# Reading an antibody interface on the plasmid maintenance system killer protein

The binder covered a mostly helical surface of its target, the plasmid maintenance system killer protein. Along one helix, lysine and arginine side chains gave way to methionine, valine and glutamines. A pair of phenylalanines and a pair of aspartates lay on neighbouring stretches.

Target sequence: MIKSWKHKGLQRFFETGSASGVNPNHVKRLRMRLQVIDQAEIIDDINLAGYRLHQLQGDRADTWSVSVSGNWRITFEFRDGDAYILNYEDYH

Starting antibody Fv: VH: QVQLVQSGAEVKKPGASVKVSCKASGYTFTDGPMNWVRQATGQGLEWMGWILPGKGMTGYAQKFQGRVTMTRNTSISTAYMELSSLRSEDTAVYYCARNSFDFDDDNLDYWGQGTTVTVSS VL: QSVLTQPPSVSAAPGQKVTISCSGSSSIIDRNKISWYQQLPGTAPKLLIYDNNKRPSGIPDRFSGSKSGTSATLGITGLQTGDEADYYCGTLLMSGNFYTVFGGGTKLTVL

All structures and binding effects described here were predicted by computation, not measured. Binder residues carry HC or LC for the heavy or light chain, and residues without that prefix belong to the target. Numbering is sequential along each chain.

In the starting model, CDR-H2 lay against M32, Q35, V36 and Q39 and reached the acidic D44 and D45. CDR-H3 met the basic K28 and R31, while CDR-L3 spanned from F13, F14 and G17 to R31, M32 and Q35. Each round mutated the running best, initially this starting design.

## Round 1: HC L52->Y

HC L52, in CDR-H2, rested against M32. The HC L52->Y variant was compared with the running best, and its predicted binding was far worse, so leucine stayed. No reliable arrangement of the complex emerged. Tyrosine's larger, rigid ring may not have fitted the space beside the methionine.

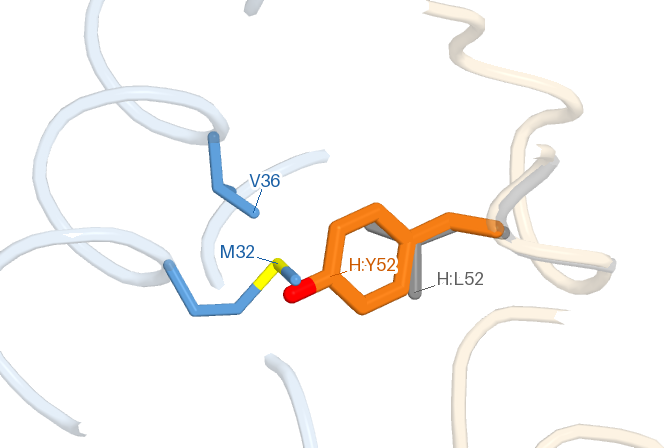
HC L52->Y is laid onto the earlier pose near M32 and V36, with the old side chain gray, the new one orange and target residues blue. Each close-up shows one of several predicted models, with close polar atoms joined by dashes; the discussion ignores those that don't recur across predictions.

## Round 2: LC M94->Y/N97->R

In CDR-L3, LC M94 nestled against F13, F14 and R31 and shared a backbone hydrogen bond with G17, while LC N97 only grazed Q35. Carrying LC M94->Y/N97->R, the binder was predicted to be far weaker than the running best, and the pair was dropped. Its placement on the target was uncertain, and this round alone could not assign the loss to either mutation.

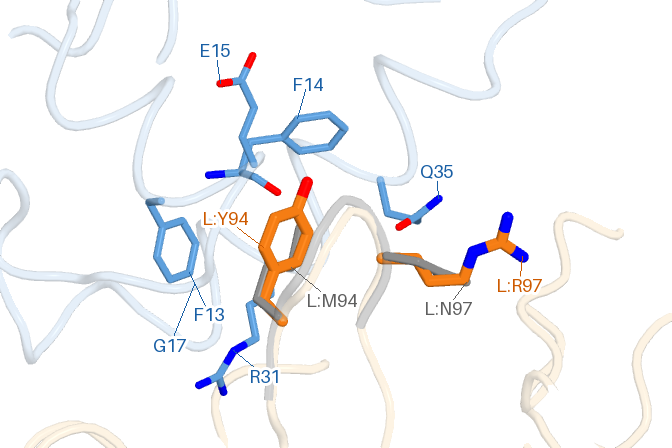
LC M94->Y/N97->R is laid onto the earlier pose beside F13, F14, E15, G17, R31 and Q35.

## Round 3: HC M57->G

HC M57, in CDR-H2, lay across V36 and Q39. Following HC M57->G, the binder was expected to bind far more weakly, and methionine was retained. The variant had no dependable pose. Glycine removes the side chain and loosens the backbone, and either effect could have undermined the loop's grip.

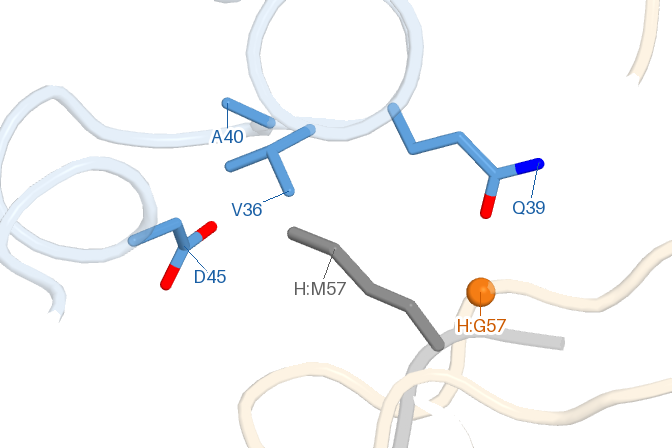
HC M57->G is shown with V36, Q39, A40 and D45.

## Round 4: LC L93->W

LC L93, in CDR-L3, made only glancing contact with R31. Checked computationally, LC L93->W looked like a downgrade and was set aside. The prediction left the new contacts unresolved. Since leucine had little target contact to lose, the bulky indole may instead have disturbed the loop around it.

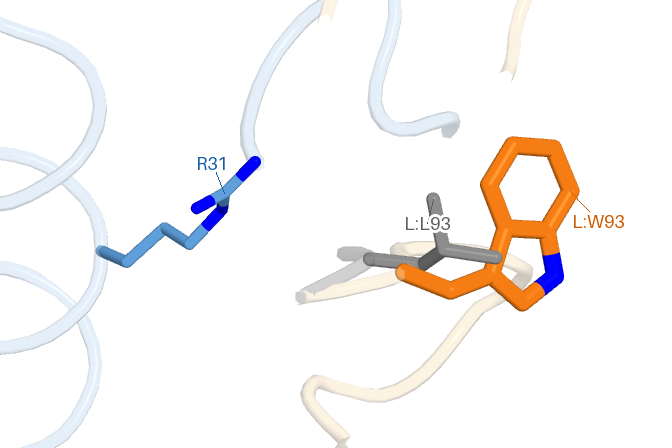
LC L93->W is laid onto the earlier pose next to target R31.

## Round 5: LC M94->D

LC M94->D put a short, acidic side chain where methionine had touched F13, F14 and R31. According to the prediction, this made the binder no better or worse at holding the target, so the running best was unchanged.

The aspartate lay against R31 and formed a salt bridge with it, and the binder shifted. Among other changes, HC W50 moved from Q35 to M32, HC P33 left M32, and HC D31 gained a backbone hydrogen bond with A49. The charge pair and rearranged contacts probably offset the lost phenylalanine packing.

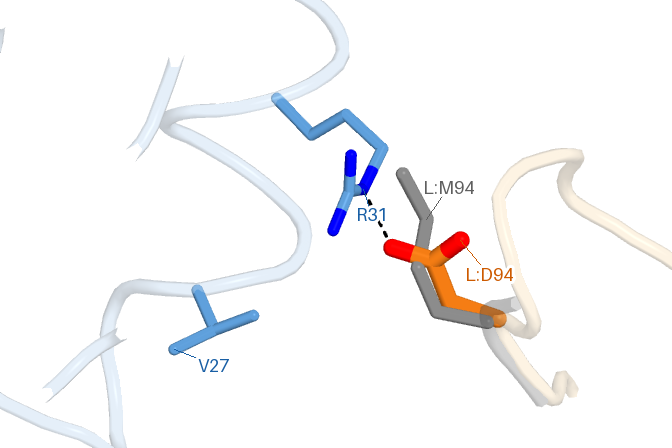
LC M94->D is shown near target V27 and R31, with the old binder laid onto the new pose.

## Round 6: LC N97->R

LC N97, at the fringe of Q35, was now mutated alone. The LC N97->R variant was assessed against the running best, and its computed binding was far better. It became the running best.

Arginine settled against Q35, although LC N32 and LC L92 lost their hydrogen bonds to R31. Its longer reach or positive charge may have suited this edge of the site. The result also pointed to the tyrosine as the likely liability in round 2.

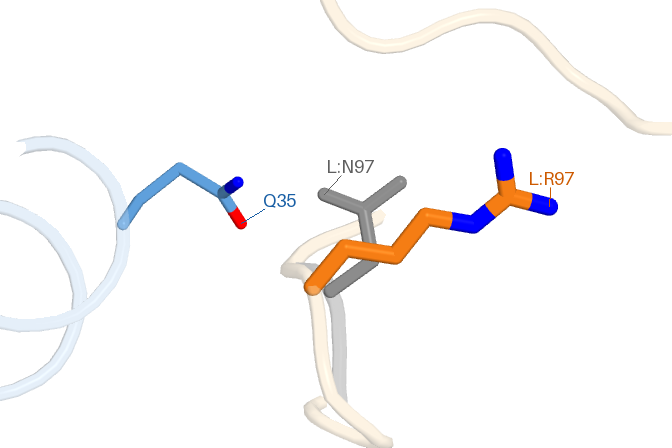
LC N97->R is shown beside Q35.

## Round 7: HC P33->T

HC P33, in CDR-H1, leaned on M32. Carrying HC P33->T, the binder was predicted to be about as strong as the running best, which kept its proline. Threonine scarcely reached M32, but HC F101 gained contact there, HC M57 reached D45, and HC N99 hydrogen-bonded to K28. These gains may have balanced the local loss.

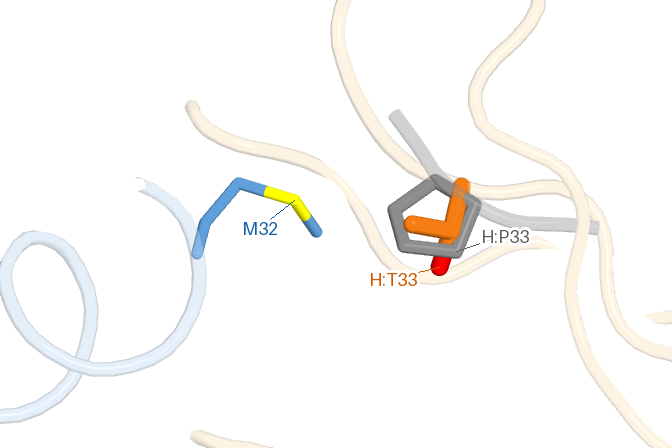
HC P33->T is shown beside M32.

## Round 8: HC F103->N

HC F103, in CDR-H3, lay against R29. Following HC F103->N, the binder was expected to bind more weakly, and the mutation was not kept. Asparagine only brushed K28 and R29, though HC M57 gained contact with D45. Aromatic rings pack well on arginine, and in this background the small amide apparently offered no adequate substitute.

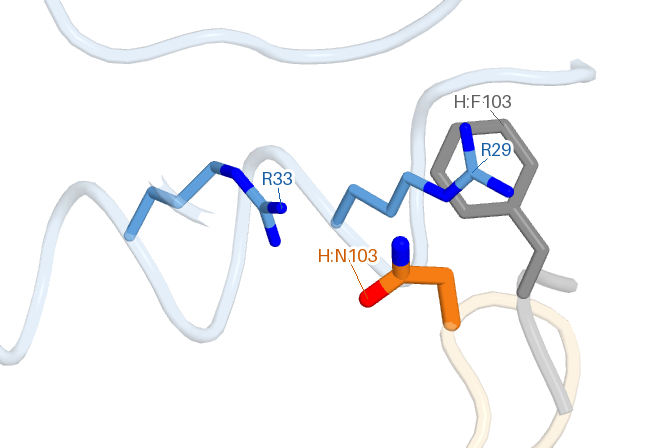
HC F103->N is shown near R29 and R33, with the old binder laid onto the new pose.

## Round 9: HC M57->D

In the running best, HC M57 covered V36, Q39 and A40. Modelled in its place, HC M57->D looked like a large downgrade and was discarded. No trustworthy pose was obtained. A short carboxylate would cover this partly nonpolar patch poorly, and nearby D45 might also repel it.

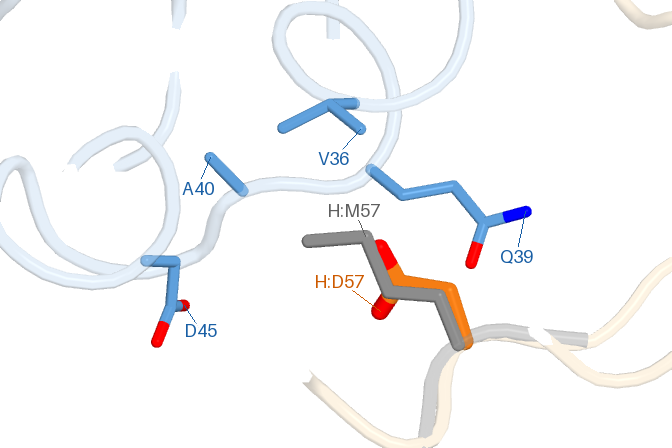
HC M57->D is laid onto the earlier pose among V36, Q39, A40 and D45.

## Round 10: LC M94->I

LC M94 now touched F14, G17 and R31 and retained its backbone bond with G17. According to the prediction, LC M94->I made the binder far worse at holding the target, so methionine remained. The variant could not be placed with confidence. Isoleucine is also hydrophobic, but unlike methionine or aspartate it branches next to the backbone, so shape may have mattered more than hydrophobicity.

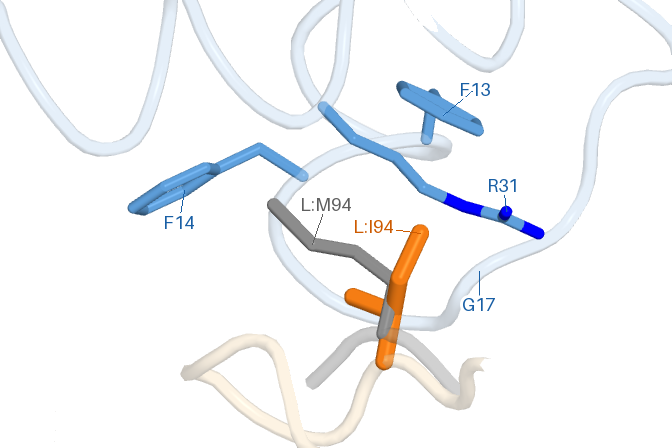
LC M94->I is shown with target F13, F14, G17 and R31.

## Round 11: LC S95->N

LC S95, in CDR-L3, sat just within reach of F14 and E15. Set against the running best, the LC S95->N variant was predicted to bind far worse, and serine was kept. Asparagine touched the same residues just as lightly. Elsewhere, LC N32 and LC L92 regained hydrogen bonds to R31, and HC M57 reached D45. These contacts did not explain the loss.

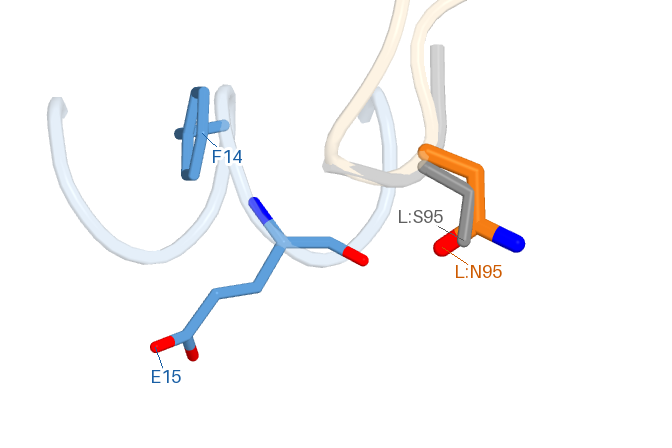
LC S95->N is shown beside F14 and E15.

## Round 12: HC P33->T/LC L92->V

HC P33 rested on M32, and LC L92, in CDR-L3, on R31. Carrying HC P33->T/LC L92->V, the binder was predicted to be stronger than the running best. Both mutations were carried forward alongside LC N97->R.

The smaller valine still lay against R31. As in round 7, threonine largely withdrew from M32, HC M57 reached D45, and HC N99 bonded to K28. Because threonine alone had been neutral, the gain probably needed the valine, either by itself or through the combination.

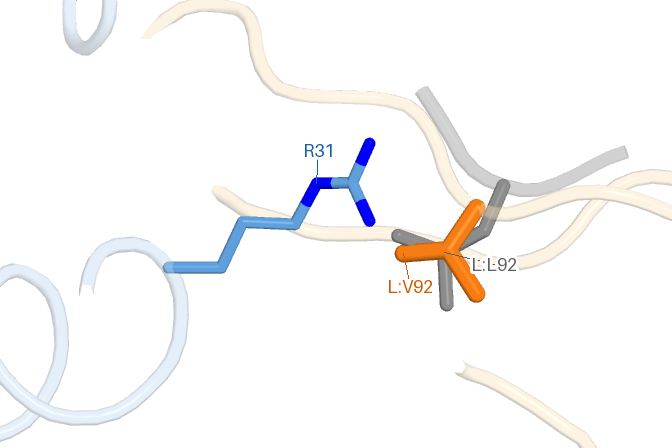
LC L92->V is shown beside target R31.

## Round 13: HC D106->P

HC D106, in CDR-H3, pressed against K28 and formed a salt bridge with R31. Following HC D106->P, modelled binding was far weaker, and aspartate stayed.

Proline made no salt bridge and hardly met K28. The HC N99 bond to K28 also disappeared, as did the contacts of HC M57 with A40 and LC R31 with S18. Removing the charge while constraining the backbone probably unsettled more than one position.

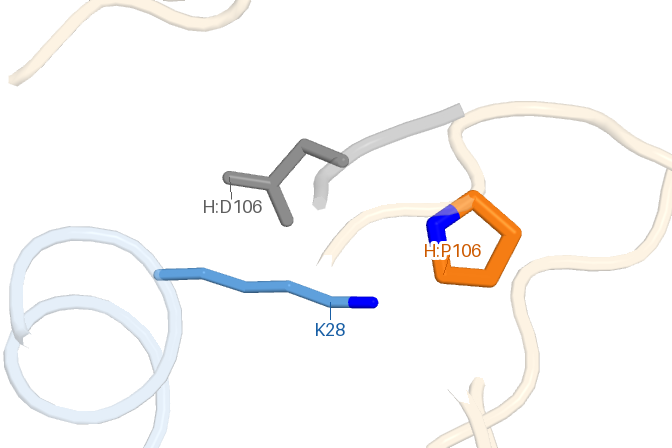
HC D106->P is shown near K28, with the old binder laid onto the new pose.

## Round 14: HC M57->I

HC M57 now spanned V36, Q39, A40 and D45. Checked by computation, HC M57->I looked like a downgrade and was not adopted. Isoleucine held on to V36 and Q39 but missed A40 and D45. Together with the larger losses for glycine and aspartate, this suggested that both nonpolar character and length counted here.

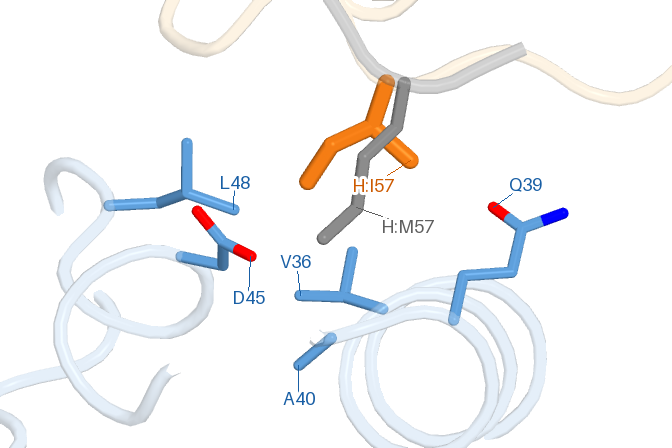
HC M57->I is shown with V36, Q39, A40, D45 and L48.

## Round 15: HC F101->E

HC F101, in CDR-H3, sat against M32. According to the prediction, HC F101->E left the binder's hold about the same, and the running best stood. Glutamate found no lasting partner on the target, while HC L52 gained contact with L48. Either the ring had contributed little or the new leucine contact made up for it.

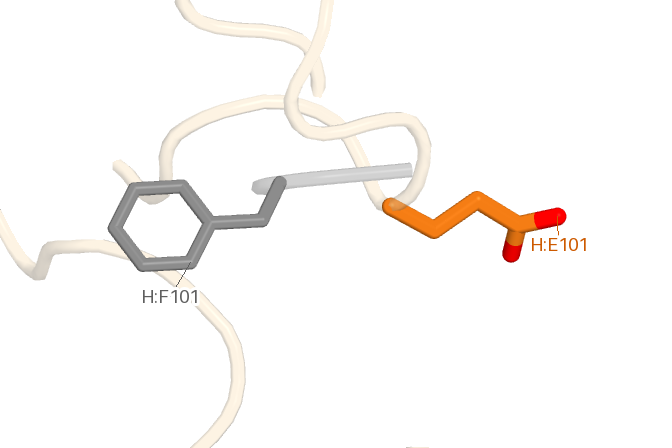
HC F101->E is shown with the old binder laid onto the new pose and no target residue near enough to draw.

## Round 16: HC F103->N

HC F103 now made a backbone hydrogen bond to K28 and no longer lay against R29. The HC F103->N variant was compared with the running best, and its predicted binding was better. It became the running best.

Asparagine preserved the bond to K28, and HC L52 gained contact with L48. In contrast to round 8, the ring had no packing on the target to lose, which may explain why a small polar residue was now favoured. The same mutation had opposite effects in two backgrounds.

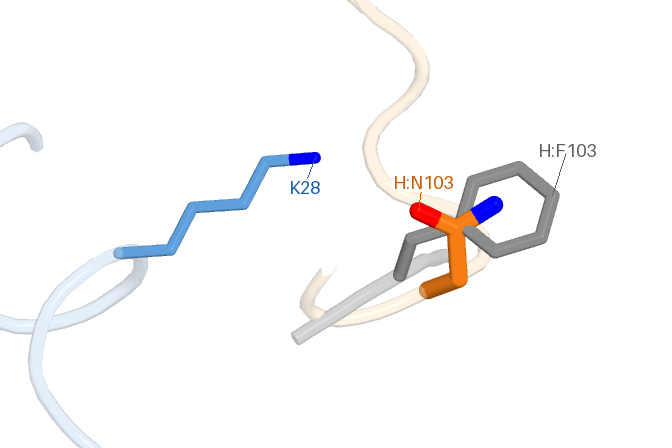
HC F103->N is shown beside K28.

## Round 17: LC R97->G

By this point LC R97 only skimmed Q35. Carrying LC R97->G, the binder was predicted to be weaker than the running best, so arginine stayed.

Glycine's contact with Q35 was equally faint. LC N32 and LC V92 gained hydrogen bonds to target R31, and LC R31 lost contact with S18. Packing on Q35 did not explain the difference, which may have come from lost charge or a more flexible loop.

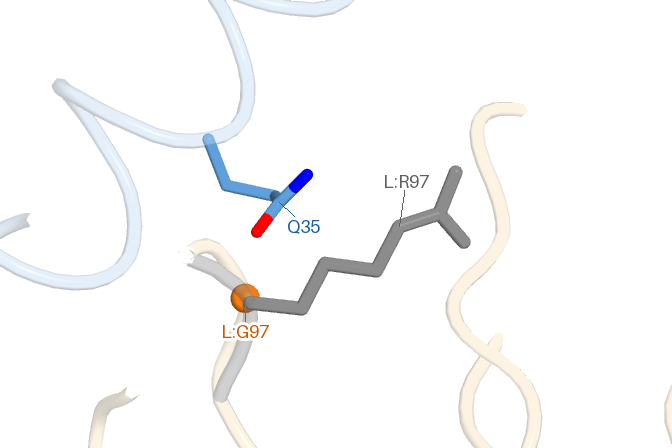
LC R97->G is shown beside Q35.

## Round 18: LC R97->K

LC R97->K exchanged the arginine at the edge of Q35 for another long, basic residue. Following this mutation, the binder was expected to bind about as strongly as before, and arginine was retained. Lysine also touched Q35 only lightly. With asparagine and glycine both less favourable, the useful feature seemed to be a long, positively charged side chain.

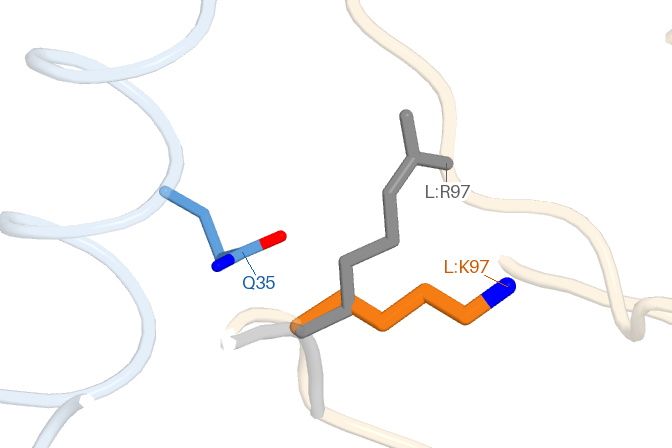
LC R97->K is shown beside Q35.

## The resulting design

The overall best design carried HC P33->T/F103->N and LC L92->V/N97->R. It was predicted to bind far better than the start, through a confidently modelled interface.

Final sequence: VH: QVQLVQSGAEVKKPGASVKVSCKASGYTFTDGTMNWVRQATGQGLEWMGWILPGKGMTGYAQKFQGRVTMTRNTSISTAYMELSSLRSEDTAVYYCARNSFDNDDDNLDYWGQGTTVTVSS VL: QSVLTQPPSVSAAPGQKVTISCSGSSSIIDRNKISWYQQLPGTAPKLLIYDNNKRPSGIPDRFSGSKSGTSATLGITGLQTGDEADYYCGTVLMSGRFYTVFGGGTKLTVL

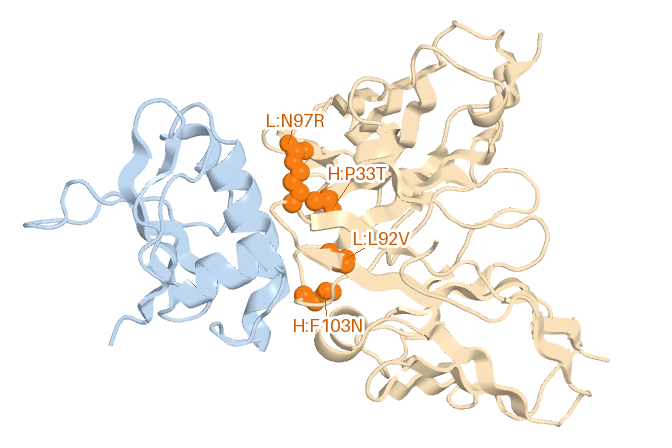
The whole final complex is shown with the target pale blue, the binder pale orange and the side chains that differ from the start as orange spheres.

## What this target wants from a binder

The predictions favoured nonpolar cover over M32 and Q35, supplied by HC W50 and LC F98, and a long, flexible methionine at HC 57 across V36, Q39, A40 and D45. Beside them, HC L52 met L48 and HC K55 paired with D44. Methionine at LC 94 suited the patch formed by F13, F14 and R31, although aspartate matched it in a shifted pose.

The target's basic residues were met by acids and hydrogen bonds. HC D106 paired with R31 and HC D104 with R29, while HC N99 and the CDR-H3 backbone held K28. The predictions also favoured arginine or lysine at LC 97, and valine at LC 92 together with threonine at HC 33. Asparagine at HC 103 was preferred only once that pair was present.

They disfavoured large aromatics at HC 52, LC 93 and probably LC 94, as well as isoleucine at LC 94, asparagine at LC 95, glycine at LC 97, proline at HC 106 and shorter side chains at HC 57.